# Refining a minibinder against a Streptomyces TetR/AcrR domain

The target is a TetR/AcrR family transcriptional regulator C-terminal domain-containing protein from Streptomyces decoyicus. Its binding site is mostly helical, with a loop near the N-terminus, and mixes hydrophobic and charged side chains. All structures and outcomes here are computed predictions, and none has been measured experimentally.

Target sequence: MPTRPPLGRHLMRRTEFLLQVLARQGLTVGEAMTYAALLDRHLLGSAQQEAEELAMRRRYGLHSPQQLSEAITAARDLAAEGGRHPLLTEWMTAPSGAGMDEQFELSLAFHLDGIATRLPHGKGGATP

Starting binder, 72 residues: MLFKEPFEKIKRLFRMFKVALDYILNGGKVEEKAVENIKEDMKKDGYKSFEEVVKDAEEFKFFVNYFLKYFL

Modelled complex:
């Protein structure tokens, strides 16, 4: 029977740190935990999605490259059908945009900017 | 600047944990450049090795997957 506590000492220190950083901005502990949870879920979800993508590439690249190529082509053709998805079709034809590392940095900045806009104003003084 | 520093600490933490989670979730593989890119972050936050970051990130992964939902 496992008897290990579900929250280790290292994780407690990390959680306390993140809460202290957010609470110093004037947030209540509940607000700080809410924002910390949003950031944590985004971080883990991003890493998990990338790992799943890599696993799929290895699986299809090892077993059926032709099937993957055909599926991609079919998806492009379906998206282009009837002109109903002009922007999606454009992107699928010539994919462009930020890679995953750049997307992660951008999304982290978005979350922090969003938190910053919701900080208390003038209440009990300016936050650092 | 003083007003930026709390969010800079968050950014460093999340960059380090992202690299560590990539390592954990990719079968213990990560590009050496990725680890090199976070060495200054590790130094600023008192991590002596990437392995220490990985240990903390494993606990973080468990916390997010199994306990964070009870925060509601």
């Amino acid at each position: 029977m496992p008897t290990r506590p579900p929250l280790g000492r290292h994780l407690m220190r990390r959680t306390e740190f993140l809460l202290q950083v957010l609470a110093r901005q004037g947030l209540t502990v509940g607000e700080a935990m809410t924002y910390a949870a949003l950031l944590d879920r985004h971080l883990l979800g991003s890493a998990q999605q990338e790992a799943e993508e890599l696993a799929m590439r290895r699986r299809y690249g090892l077993h059926s490259p032709q099937q993957l190529s055909e599926a991609i082509t079919a998806a492009r053709d379906l998206a282009a059908e009837g002109g109903r998805h002009p922007l999606l079709t454009e992107w699928m034809t010539a994919p462009s945009g930020a890679g995953m590392d750049e997307q992660f940095e951008l999304s982290l900045a978005f979350h922090l900017d969003g938190i910053a806009t919701r900080l208390p104003h003038g209440k009990g003084g300016a936050t650092p | 600047m003083l007003f930026k520093e709390p969010f800079e600490k968050i950014k460093r933490l999340f960059r380090m944990f992202k690299v560590a989670l990539d390592y954990i979730l990719n079968g213990g593989k990560v590009e050496e450049k990725a680890v090199e890119n976070i060495k200054e972050d590790m130094k600023k936050d008192g991590y002596k090795s990437f392995e220490e970051v990985v240990k903390d990130a494993e606990e973080f992964k468990f916390f997010v997957n199994y306990f964070l939902k009870y925060f509601l």

The binder meets the target through its first and third helices. Every edit changes a binder residue, and each design is built from, and compared with, the best design so far.

## Design 1

L2→M + L25→I + E59→Q underperforms the starting binder in silico. No reliable pose emerges, so only the old contacts offer clues. Loop residue L2 has no steady partner, and L25 in helix 1 rests on target A47 and Q48. In helix 3, E59 forms a salt bridge with target R4, which neutral glutamine cannot keep. The edits are discarded.

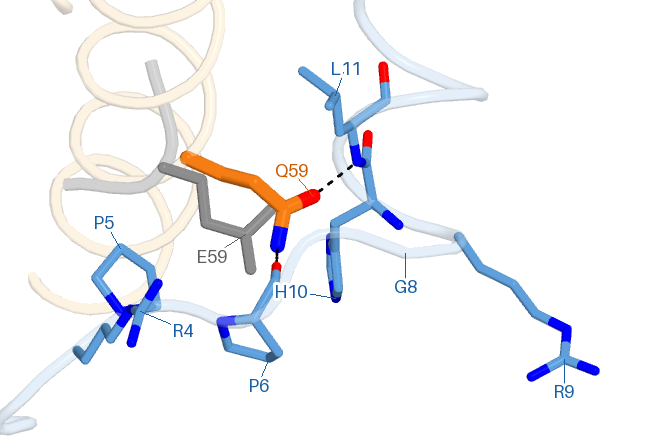
E59→Q near target R4, H10 and L11, with the old side chain gray, the new one orange and target residues blue. Here and below, any dashes link polar atoms that lie close in one sampled model; the discussion ignores those that don't recur across predictions.

## Design 2

F7→L + K61→T + F71→Y underperforms in silico. Originally, binder F7 packs against target L112 and A116, K61 lies on target L44, and F71 has no regular partner. The shorter side chains at 7 and 61 might cover less hydrophobic surface, but the model cannot place this variant confidently.

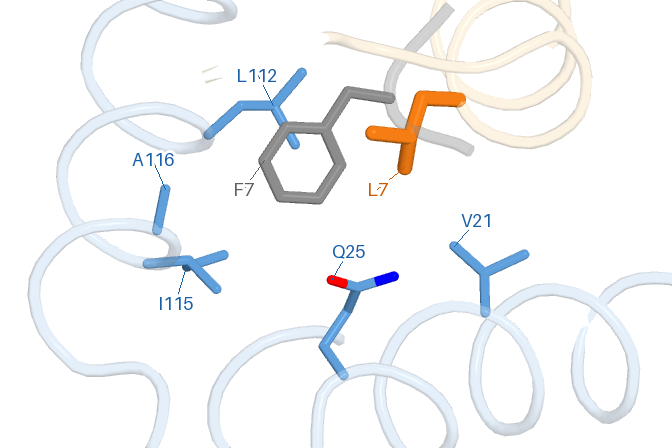
F7→L beside target V21, L112 and A116.

## Design 3

K9→R + E59→D + N65→L performs about like the starting binder in silico. Arginine keeps the lysine's contact with target F17. The shorter D59 gives up target R4 and H10 and only grazes L11, while L65 packs on target L44, which asparagine merely brushed. Gains and losses may cancel, and the starting binder stays.

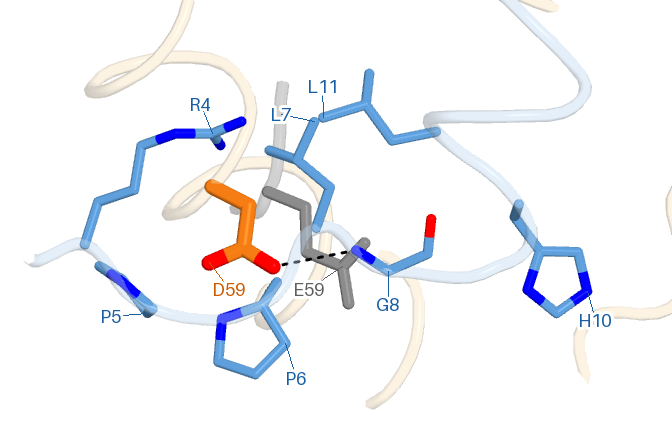
E59→D near target R4, H10 and L11.

## Design 4

With I10→M + F14→Y + F17→H, in silico performance is essentially unchanged. Along helix 1, flexible M10 extends the isoleucine's contacts to target F17 and L22. Y14 keeps its hydrophobic neighbors and hydrogen-bonds to target D40, and H17 adds a hydrogen bond to target R14. New polar bonds may only repay the cost of shedding water. Nothing is kept.

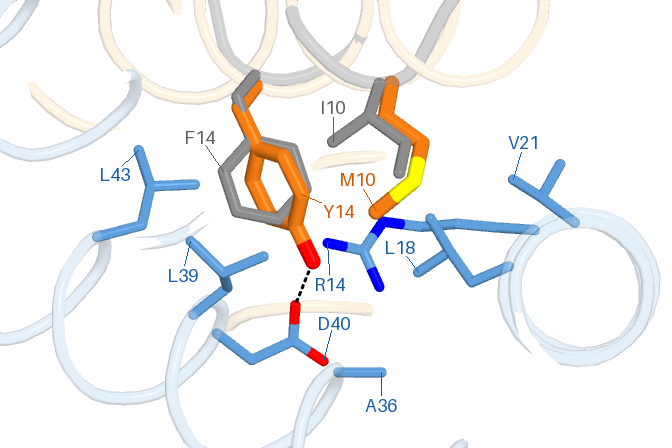
F14→Y and I10→M among target L18, V21, L39, D40 and L43.

## Design 5

F7→W + N26→D + K44→E outperforms the starting binder in silico. The larger ring at position 7 retains target L112 and A116 and also reaches V21 and L22. At the far end of helix 1, D26 turns a hydrogen bond with target R58 into a salt bridge. Position 44, in helix 2, has no steady contact either way. Better packing and charge pairing could both help, and all three edits carry forward.

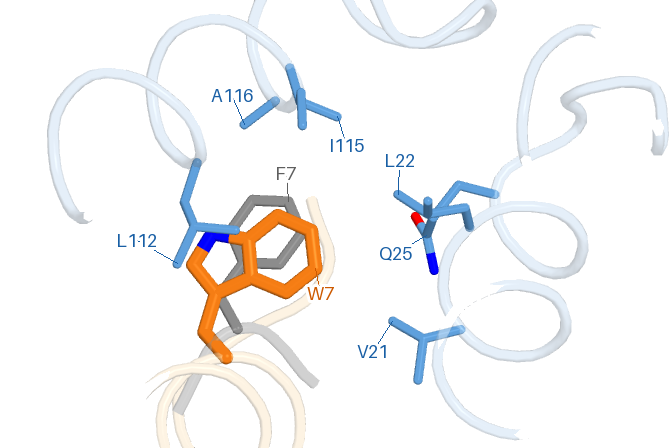
F7→W among target V21, L22, L112 and A116.

## Design 6

K18→R + L25→Y + K61→A underperforms design 5 in silico, and its pose is uncertain. Binder K18 had lain along target L43, S46, A47 and F104 while pairing with E50. Arginine keeps the charge but has a broader tip. Tyrosine could crowd target A47 and Q48, and alanine probably falls short of target L44, though neither idea can be confirmed.

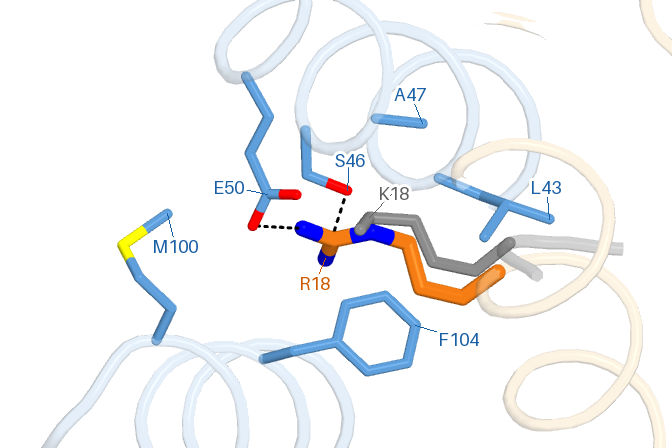
K18→R near target L43, E50 and F104.

## Design 7

In silico, K9→L + Y47→F + D56→F underperforms design 5. Binder K9 had touched target F17, while loop residue Y47 and helix 3 residue D56 both met target H10. Stripping polar groups from around that histidine may be unfavorable, but there is no dependable pose to explain the result.

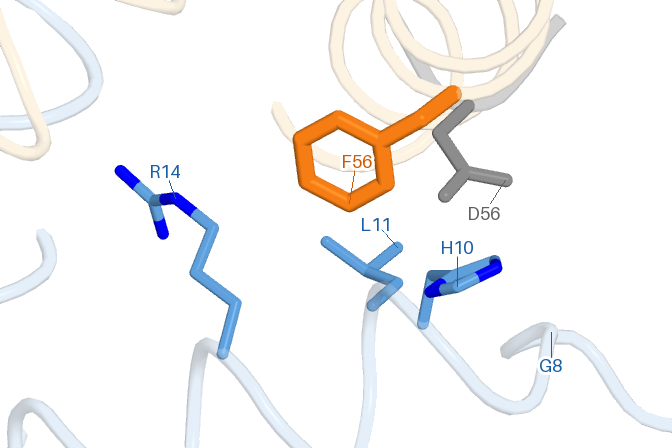
D56→F near target H10, L11 and R14.

## Design 8

P6→I + W7→F + E31→D outperforms design 5 in silico by a wide margin. The binder shifts on the target. Where proline touched only target V21, I6 packs against F17, L18, V21 and L112. The restored F7 now sits on target E105, L108, A109 and L112, and binder F3 takes over target V21 and L22. Loop position 31 stays out of contact.

Isoleucine offers a branched hydrophobic surface and the backbone NH that proline lacks, which may help reseat helix 1, although no variant tests it alone. This becomes the best design so far.

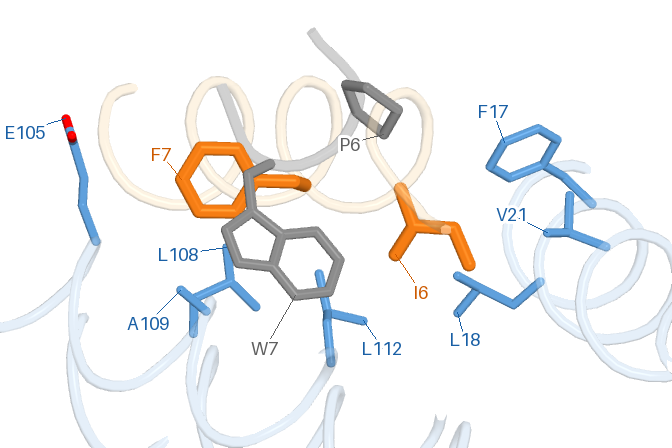
W7→F and P6→I near target F17, L18, V21, L108 and L112, with the old binder overlaid on the new pose.

## Design 9

F7→H + K9→A + L21→G underperforms design 8 in silico. H7 hydrogen-bonds to target E105 but loses A109, and binder A9 scarcely reaches target F17. Glycine abandons the leucine's packing on target A47 and Q48 and may also loosen helix 1. The new bond apparently cannot offset the thinner packing.

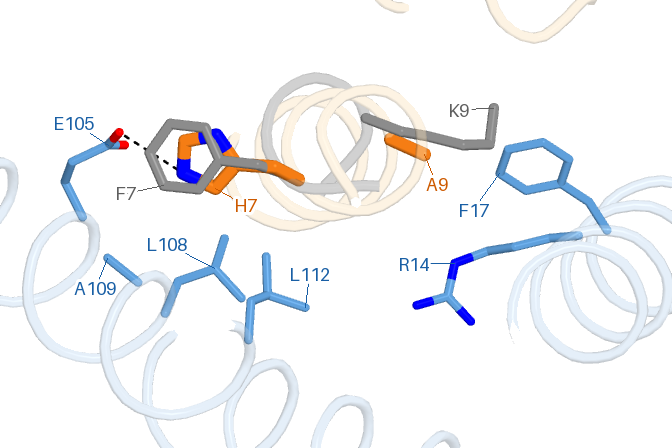
F7→H and K9→A near target F17, E105, L108 and L112.

## Design 10

I6→R + F7→Y + E59→K heavily underperforms design 8 in silico. The pose moves, and R6 keeps only target V21 from the isoleucine's patch while approaching the like-charged target R24. Y7 swings away from target L108 to hydrogen-bond with D113. K59 loses the glutamate's bond to the backbone of target G8. Putting a charge into a hydrophobic patch is a likely contributor.

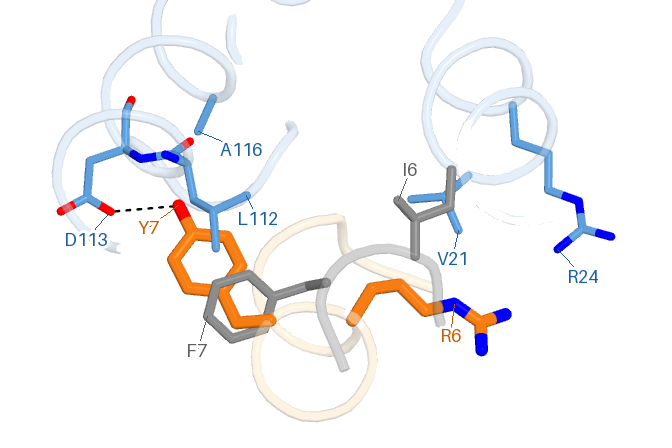
F7→Y and I6→R near target V21, R24, L112 and D113, with the old binder overlaid on the new pose.

## Design 11

K9→Q + D26→N + Y47→L roughly matches design 8 in silico. Q9 trades target F17 for R14, and L47 still packs on target H10. N26 holds target R58 by a hydrogen bond in place of the salt bridge, suggesting that the charge is dispensable in this pose. Design 8 stays.

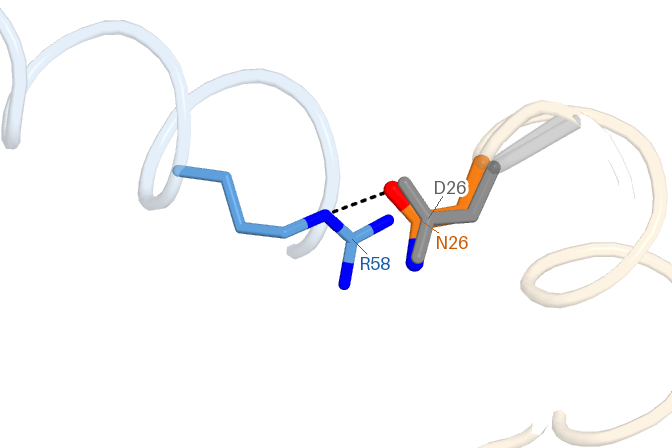
D26→N beside target R58.

## Design 12

K11→N + L13→E + E52→T brings no clear change in silico. N11 keeps target E105 and adds F104. E13 preserves the leucine's packing on target R14 and L43 and forms a salt bridge with R14, but binder D56 loses its own bridge to that arginine. T52 drops a hydrogen bond to target H10. This looks like an even exchange, and it is not adopted.

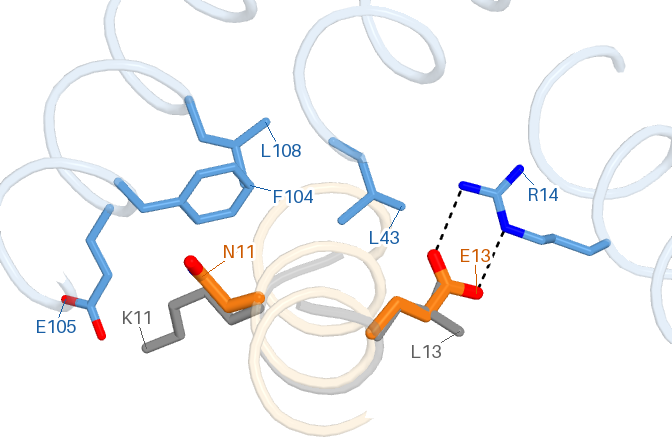
K11→N and L13→E near target R14, L43, F104 and E105.

## Design 13

E5→D + L25→H + E59→Q underperforms design 8 in silico by a large margin. In a shifted pose, the shorter D5 loses target F17. H25 leaves target E52 and A55 and hydrogen-bonds to the backbone of target A47, while Q59 only skims target G8 and L11. Binder I6 also loses target L18, so the cost may extend beyond the edited positions.

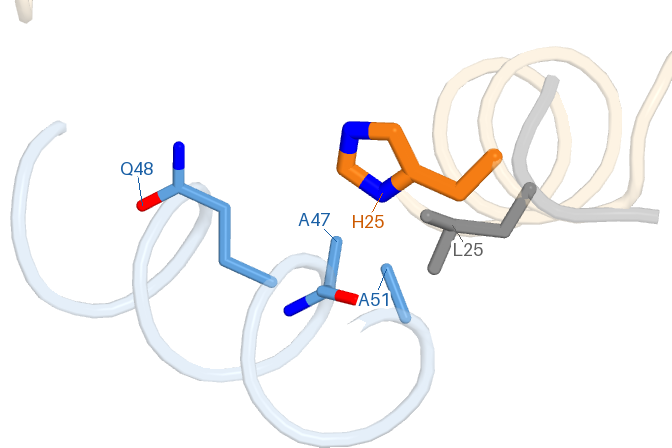
L25→H near target A47, Q48 and A51, with the old binder overlaid on the new pose.

## Design 14

Against design 8, E5→S + L21→Y + Y47→L strongly underperforms in silico. No trustworthy pose is found. Since L47 was tolerated in design 11, suspicion falls on the other edits: serine may not reach target F17 as E5 did, and tyrosine may be too bulky for the leucine's place against target A47 and Q48.

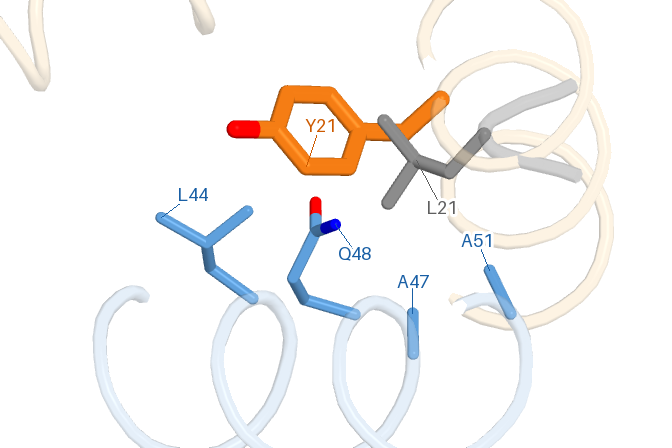
L21→Y near target L44, A47, Q48 and A51, with the variant overlaid on the earlier pose.

## Design 15

F7→Y + E52→L + D56→N substantially underperforms design 8 in silico. Y7 keeps most of the phenylalanine's contacts but loses target A109, and its hydroxyl gains no bond. In helix 3, L52 forfeits the hydrogen bond to target H10, and N56 loses both H10 and the salt bridge to target R14. Either the hydroxyl or the removal of these acids could be responsible.

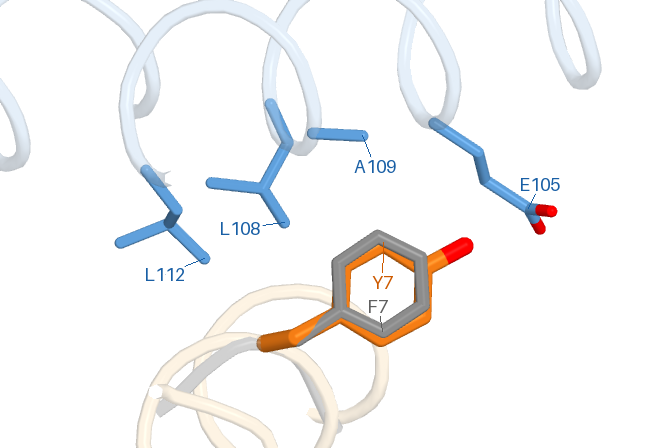
F7→Y among target E105, L108, A109 and L112.

## Design 16

I10→F + L13→E + F62→I finishes about level with design 8 in silico. F10 keeps target L39, L43, F104 and L108 and adds R14 and L18, so this pocket appears to accept a ring. E13 again pairs with target R14 as binder D56 loses that bridge, and I62 lets go of target P5. These edits are not kept.

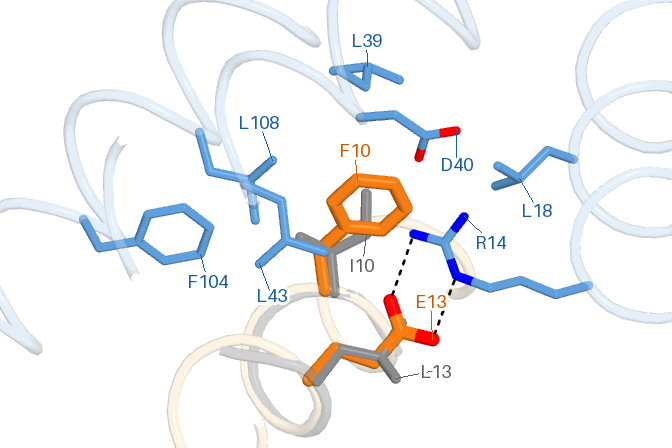
I10→F and L13→E near target R14, L18, L39, L43 and F104.

## The resulting complex

Design 8 is the best overall. It carries P6→I + N26→D + E31→D + K44→E, far outperforms the starting binder in silico, and has a confidently predicted interface.

Final sequence: MLFKEIFEKIKRLFRMFKVALDYILDGGKVDEKAVENIKEDMKEDGYKSFEEVVKDAEEFKFFVNYFLKYFL

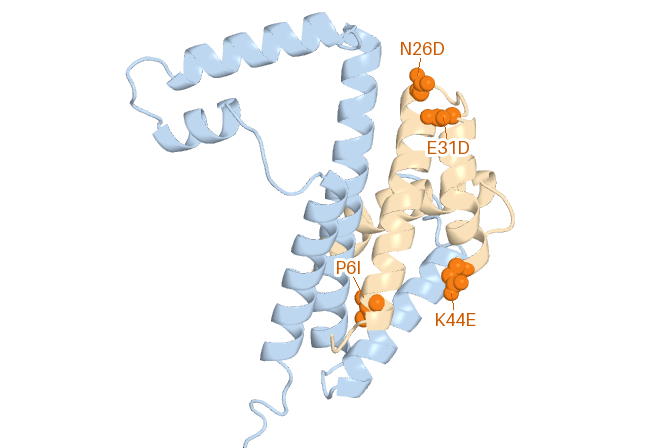
The whole final complex, with the target pale blue, the binder pale orange and side chains that differ from the start as orange spheres.

## What the predictions favor

Because edits came in groups, preferences at single positions remain inferences. The predictions favor a hydrophobic start to the binder, with F3, I6 and F7 covering the surface around target L18, V21, L108 and L112. Position 10 accepts isoleucine or phenylalanine against target L39, L43 and F104, with binder F14 packing alongside. Further along helix 1, leucines at 21 and 25 suit the small target residues A47, A51 and A55, and aspartate or asparagine at 26 can meet target R58.

In helix 3, binder F60, F63 and V64 pack against target L44, L7 and their neighbors. The predictions also favor keeping an acid at 59, near the target's N-terminal loop, and an acidic partner for target R14, supplied from binder position 56 or 13.

The changes to avoid are those seen only in underperforming designs, notably arginine at 6, histidine or tyrosine at 7, glycine or tyrosine at 21, rings at 25, and loss of the acid at 56 or 59. Against this target, extra hydrogen bonds do not appear to make up for lost hydrophobic packing.